Target, a DUF2750 domain-containing protein from Cronobacter: MKPSLQEINALFNKDGKERYQYFIKHVVDWECVWSLKDAQGFVTTEDADGKLSLPLWPAEAFARKCAIDEWIDIPAISISLDELMDDLLPDLIEDNIHVIAFMAPSEITVPTLSAIEVLNDLTEECNKY

Starting design, a 63-residue minibinder: HYEIAVYFFRNGGKMVVKLSIKEIDEKGNTKEYIFSLDVPADKREEVKKVMLELYRKLKKILN

Folding the sequences together gives this model.
Amino acid sequence: MKPSLQEINALFNKDGKERYQYFIKHVVDWECVWSLKDAQGFVTTEDADGKLSLPLWPAEAFARKCAIDEWIDIPAISISLDELMDDLLPDLIEDNIHVIAFMAPSEITVPTLSAIEVLNDLTEECNKY
Amino acid sequence: HYEIAVYFFRNGGKMVVKLSIKEIDEKGNTKEYIFSLDVPADKREEVKKVMLELYRKLKKILN
């Protein structure tokens, strides 16, 4: 299922906690996640303390809305839920790279979570009926 | 009151630095000033060093 334009705008206006809850539920429901990646690799951010973070979105439309400015030419790519949980998140955990779940466009102060927190929350969601 | 943040947005060797200075008055109203600079790959480490030093100095002065 793809979100409508009105739904996209409404979700970007919600706070980070609400967007994170949407992210966990819908990544598990849709069994894929989206990021921005090209031949040079995934996009990342680094804060003043040196904390690296990698953005993930629950649908392509959200990722494309954030492909602006420095990221304008970088493709949105899908990652299966299995690949996310078995490959990407373990790699981020090993490299101490955090996750920006459901980044909004032009957001400077971005909510981040550790990759292990995200993996645990996805695992818990997957175990629900 | 001022809140200051710096972020380095990266893809491979490309980097954009954004420095945000947010002015918050006594009622909680905000005004934000954003500096944004595209940095060539060969200047990335030098610019990052300068921007971190600027960030640290501004936090000290504006607190």

The site centres on target strand T44 to D47, which pairs with the binder's first strand through backbone hydrogen bonds. Around it, the target offers acidic groups such as D38, D69 and E70, and nonpolar surfaces such as A48, W71, I74 and I108. Below, target residues are marked as such, and all others belong to the binder.

All structures and effects on binding here are a prediction model's presumably reasonable guesses, and none is measured. Each candidate is made from and compared with the reference, the best design so far.

## Candidate 1

Problem: What does V6->F, in the first strand, do to the starting design?

Solution: It gives a poorer predicted binder and is dropped. V6 rests against target A48, whereas the F6 design cannot be placed reliably on the target. The rigid ring may be too bulky here.

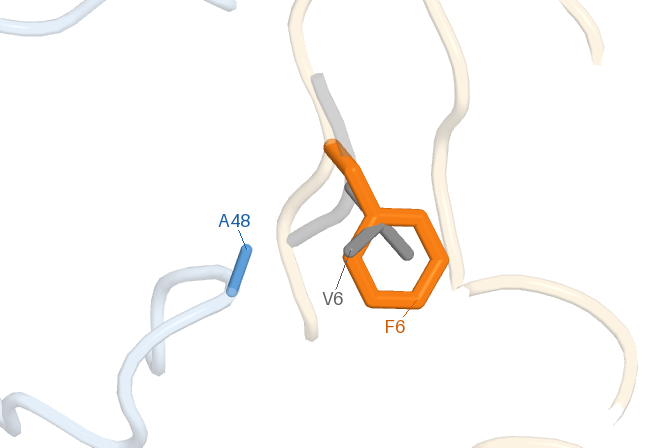
V6->F beside target A48, with the old side chain gray, the new one orange and target residues blue. Throughout, dashed lines are the polar contacts of just the one model drawn; the text goes by what most predictions agree on, which may be fewer bonds.

## Candidate 2

Problem: How do Y7->F and, in the second strand, S20->T fare together?

Solution: Predicted binding is about the same, so the reference stays. Without its hydroxyl, the ring at position 7 keeps target D47 and V110 but leaves target I108 and T109. T20 meets target I108 as serine does. A5 also gains that contact while N11 loses target V43, so the shifts may offset each other.

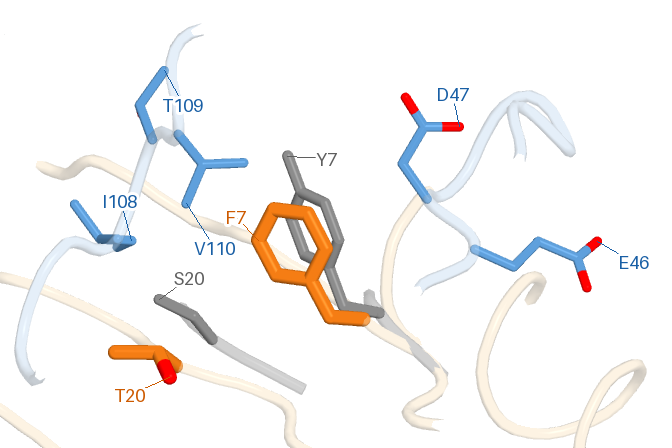
Y7->F and S20->T with target D47, I108, T109 and V110.

## Candidate 3

Problem: What follows from N11->M, at the end of the first strand?

Solution: This candidate is a poorer predicted binder and is set aside. N11 hydrogen-bonds to target D38 and the backbone of target G41, and lies against target V43 and I74. Methionine yields no trustworthy arrangement of the complex, perhaps because its longer side chain lacks room.

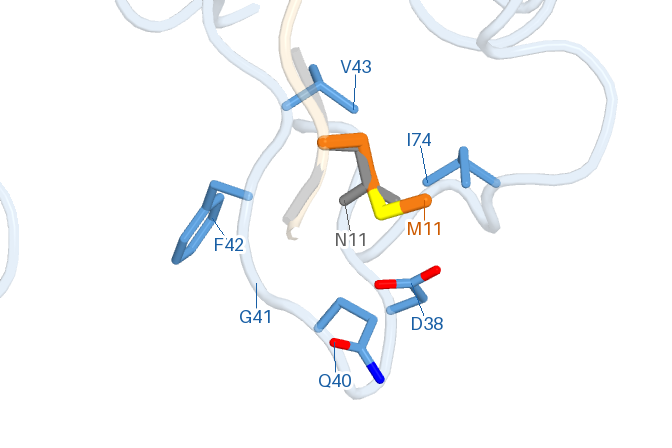
N11->M with target D38, G41, V43 and I74.

## Candidate 4

Problem: What happens with Y7->Q and R10->Y, both in the first strand?

Solution: The pair makes a better predicted binder, which becomes the reference. Q7 gives up target I108 to V110, keeps target D47 and hydrogen-bonds to target T45. Y10 retains arginine's backbone pairing with target T44 and lays its side chain along target T44 to E46. It also hydrogen-bonds to target E46 and, through its backbone, to target W71. N11 loses target V43. Neither mutation can be credited alone.

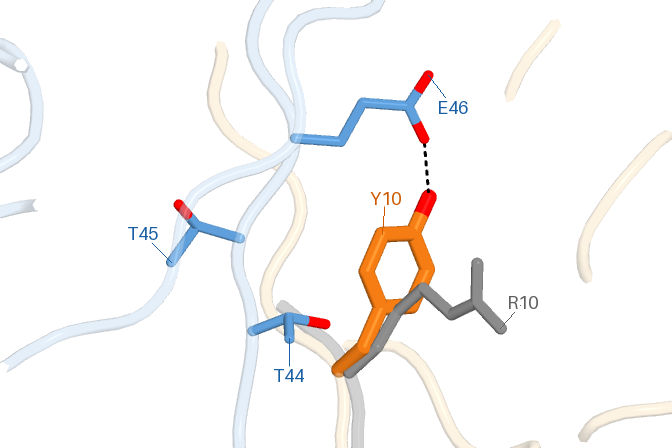
R10->Y with target T44, T45 and E46.

## Candidate 5

Problem: Does D38->V, in the binder's third strand, matter?

Solution: The prediction is essentially unchanged, and aspartate stays. The binder's D38 has no stable partner on the target, while valine reaches target E70. The backbone bond from Y10 to target W71 disappears, possibly cancelling any benefit.

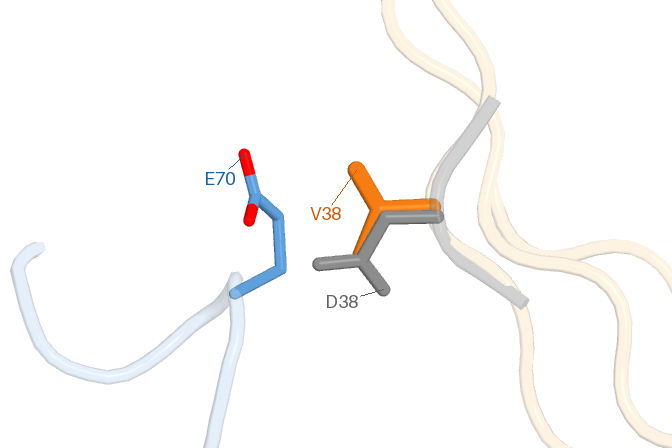
Binder mutation D38->V with target E70.

## Candidate 6

Problem: How does Q7->V compare with the reference?

Solution: It is a better predicted binder and is carried forward. Valine loses the hydrogen bond to target T45 and the contact with target D47, and sits against target T45 and I108. K18 gains a salt bridge to target E70, though Y10 loses its bond to target W71. A nonpolar, beta-branched residue plausibly suits both the strand and the neighbouring isoleucine better than glutamine does.

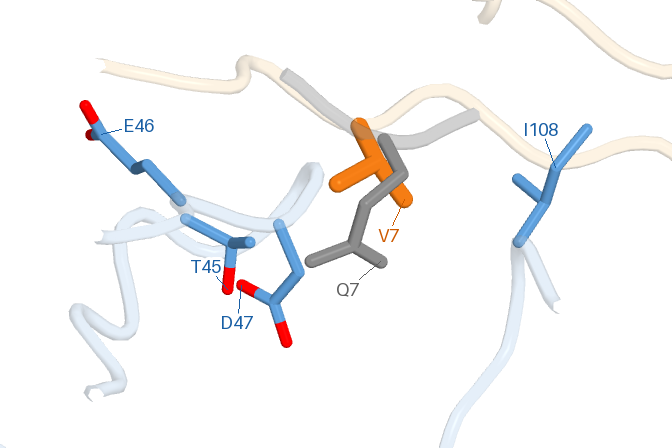
Q7->V with target T45, D47 and I108.

## Candidate 7

Problem: What is the effect of F9->L, in the first strand?

Solution: The two designs are about level as predicted binders, so F9 remains. Leucine covers the same target residues, T45, E70 and W71, although V7 slips off target T45. This suggests that position 9 can do its packing without an aromatic ring.

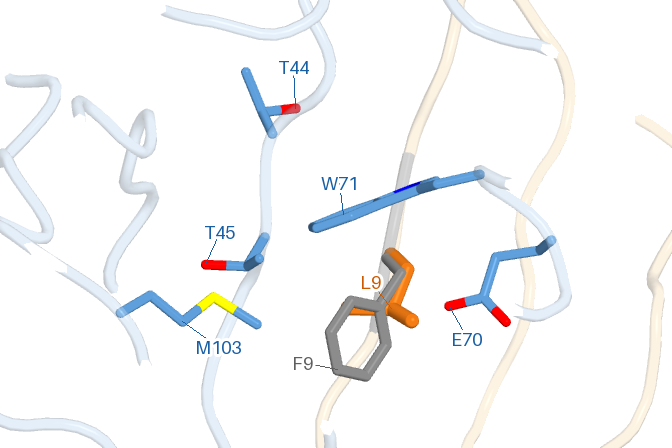
F9->L with target T45, E70 and W71.

## Candidate 8

Problem: What comes of combining A5->V and F8->K in the first strand?

Solution: The result is a far poorer predicted binder, and both are discarded. In the reference, A5 only grazes target I108 and T109, while F8 lies against target E46 and pairs with its backbone. Lysine might seem suited to that glutamate, but the modelled complex is too uncertain to show new contacts. Either mutation could be responsible.

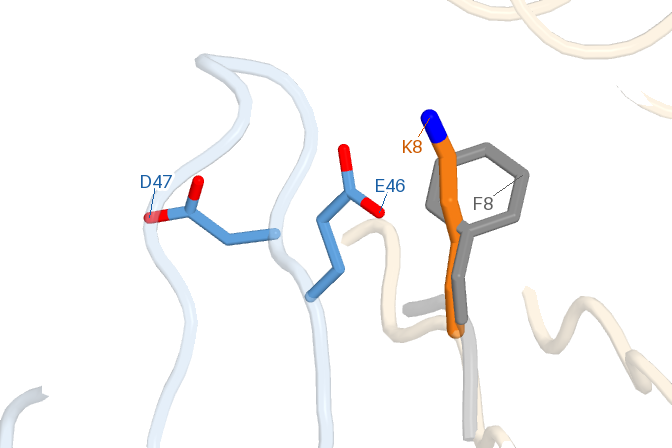
F8->K with target E46 and D47.

## Candidate 9

Problem: What does removing a side chain with N11->G do?

Solution: A better predicted binder results, and it takes over as the reference. The hydrogen bonds to target D38 and G41 go, and glycine merely brushes target V43, E70, W71 and I74. However, F9 now reaches target M103, and Y10 regains its backbone bond to target W71. Less bulk may let the strand settle more closely.

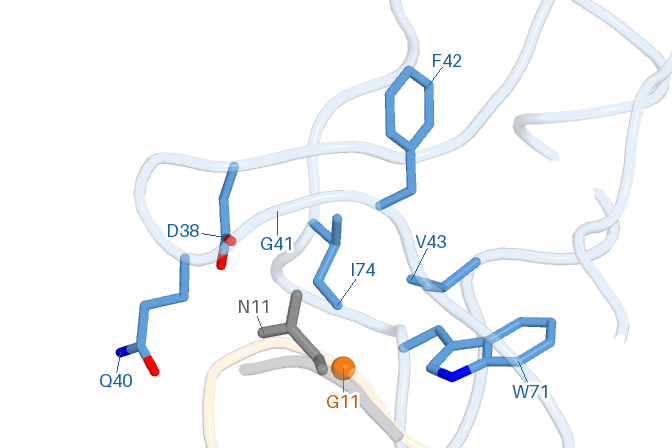
N11->G with target D38, G41, V43, W71 and I74.

## Candidate 10

Problem: How does Y10->R, which restores the starting residue, fare?

Solution: It is a comparable predicted binder, and Y10 is kept. Arginine preserves the backbone bonds to target T44 and W71, and replaces tyrosine's packing and side-chain hydrogen bond with a salt bridge to target E46. V6 shifts from packing to backbone pairing with target A48. Either way of engaging the glutamate appears to serve.

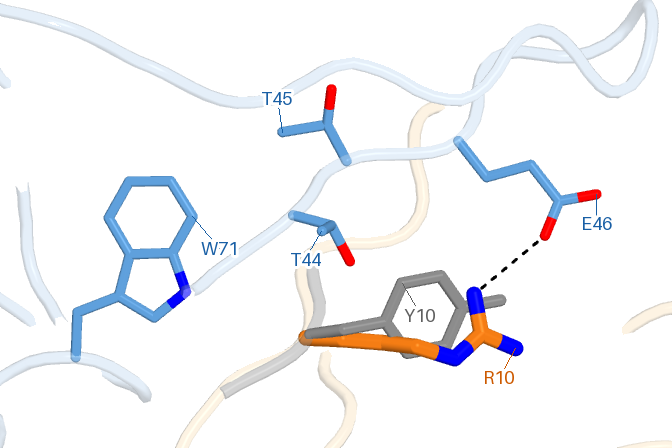
Y10->R with target T44, T45, E46 and W71.

## Candidate 11

Problem: What happens when V6->L and V7->Y enlarge two neighbours?

Solution: Predicted binding hardly moves, so both valines stay. L6 keeps its contact with target A48 and adds a backbone hydrogen bond to it. Y7 leaves target T45 and spreads across target D47, I108, T109 and V110. The broader contact brings no evident gain for the pair.

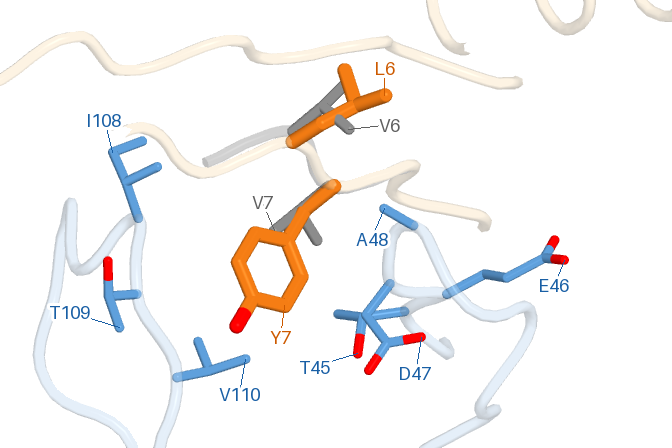
V6->L and V7->Y with target T45, D47, A48 and I108 to V110.

## Candidate 12

Problem: What do G12->A, in the loop after the first strand, and L52->V, in the helix, do together?

Solution: They produce a better predicted binder, now the reference. G12 only skims target D38, Q40 and I74, whereas alanine's methyl group settles on target I74. V52 touches target A48 as leucine does, and V6 trades packing for backbone pairing with that residue. The nonpolar contact and longer strand pairing may both help, but the mutations' shares cannot be separated.

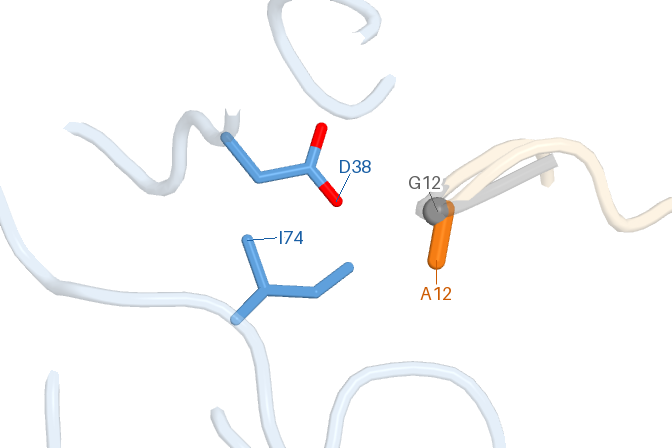
G12->A with target D38 and I74.

## Candidate 13

Problem: What does adding a hydroxyl through A12->S change?

Solution: The candidate is a similar predicted binder, and alanine stays. Serine keeps the contact with target I74 and adds a hydrogen bond to target D38. That bond may only repay the cost of taking both polar groups away from water.

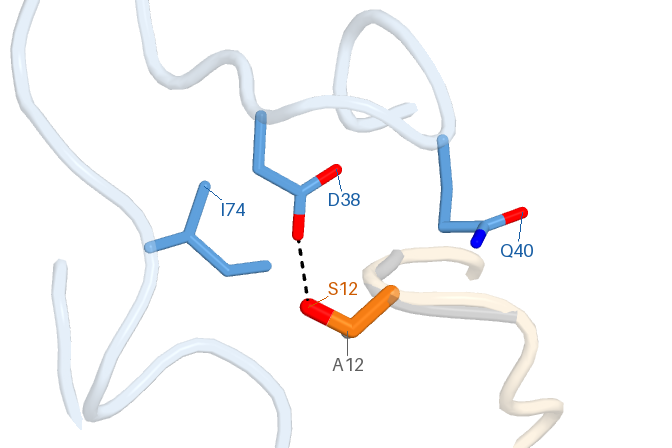
A12->S with target D38, Q40 and I74.

## Candidate 14

Problem: How does E32->D, in the third strand, turn out?

Solution: There is no clear change in predicted binding, and the reference holds. Glutamate makes only glancing contact with target I108, and the shorter aspartate makes none that lasts. The position seems peripheral.

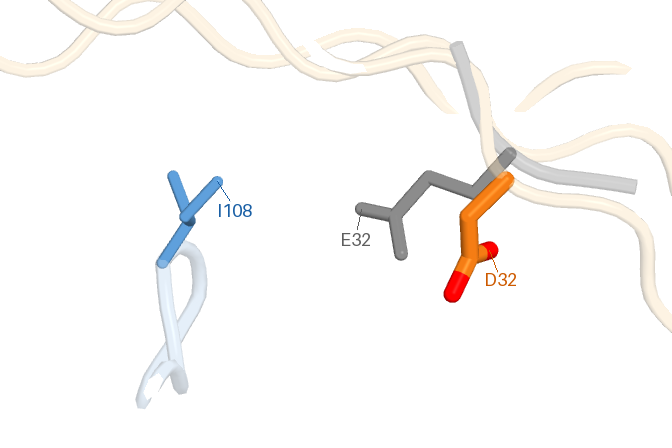
E32->D with target I108.

## Candidate 15

Problem: What is the effect of G11->L?

Solution: Leucine makes a far poorer predicted binder, so glycine is retained. Where glycine scarcely meets the surface, leucine presses against target E70, W71 and I74. Meanwhile F9 loses target E70, Y10 loses its backbone bond to target W71, and V6 falls back from backbone pairing to packing with target A48. Bulk here probably displaces the strand, consistent with the methionine and glycine results.

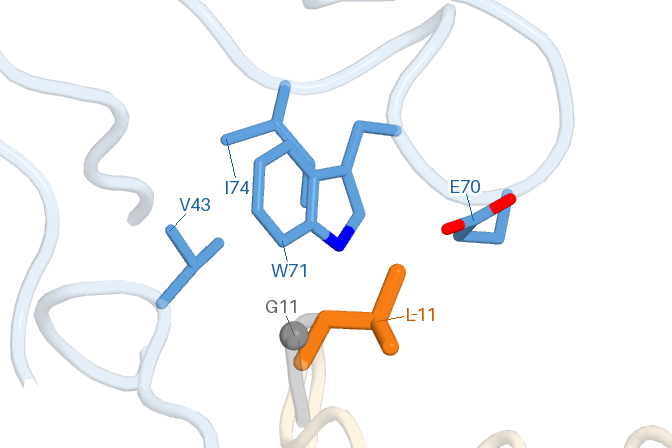
G11->L with target V43, E70, W71 and I74.

## Candidate 16

Problem: How do Y10->L and A12->I perform as a pair?

Solution: This is a far poorer predicted binder, and neither mutation is kept. L10 holds tyrosine's backbone bonds but loses target T45 and E46. I12 lies against the polar target residues D38 and Q40 instead of target I74, a likely mismatch for a hydrophobic side chain. The G13 backbone bond to target Q40 and the K18 salt bridge to target E70 also vanish, although F8 gains target D47 and K14 gains target E70. The loss cannot be assigned to one mutation.

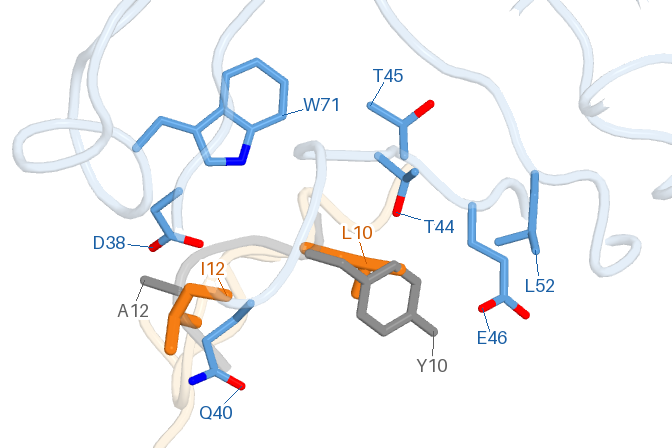
Y10->L and A12->I with target D38, Q40, T44 to E46 and W71.

## Candidate 17

Problem: What results from V7->Q together with K22->E, in the second strand?

Solution: The pair is a poorer predicted binder, leaving the reference in place. Q7 again hydrogen-bonds to target T45 and exchanges target I108 for target D47. V6 goes from backbone pairing to packing with target A48, whose backbone now bonds to R56. Position 22 has no lasting target contact in either form. Candidate 6 points to glutamine as the likely cause, though reversing a charge on a binder facing an acidic site could contribute.

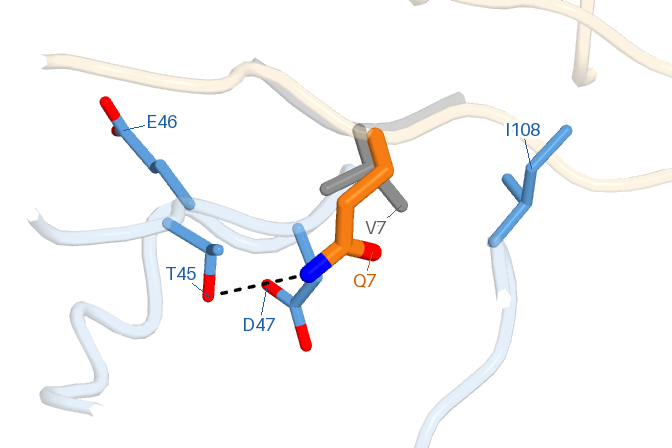
V7->Q with target T45, D47 and I108.

## The final design

Candidate 12 is the best overall and a far better predicted binder than the start. It carries Y7->V, R10->Y, N11->G, G12->A and L52->V.

Final sequence: HYEIAVVFFYGAGKMVVKLSIKEIDEKGNTKEYIFSLDVPADKREEVKKVMVELYRKLKKILN

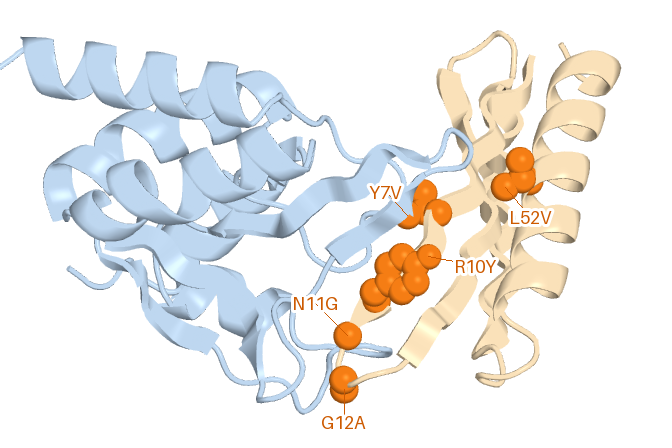
The whole final complex, with the target pale blue, the binder pale orange and side chains that differ from the start as orange spheres.

## What this target wants

The predictions favor a binder strand that pairs with the target's backbone, with V6, F8 and Y10 bonded to target A48, E46 and T44 respectively. Along it, they prefer valine to glutamine at position 7, accept phenylalanine or leucine at 9, and accept tyrosine or arginine at 10, where both engage target E46. They favor glycine at 11, followed by a small residue, alanine or serine, against target I74.

Supporting contacts come from K18 and K48, which form salt bridges with target E70 and E46 respectively, from S20 and I34 against target I108, and from V52 and Y55 against target A48.

The predictions argue against bulk at 11, phenylalanine at 6, and the combinations A5->V with F8->K and Y10->L with A12->I. Overall, they appear to reward a well-seated strand more than extra side-chain contacts.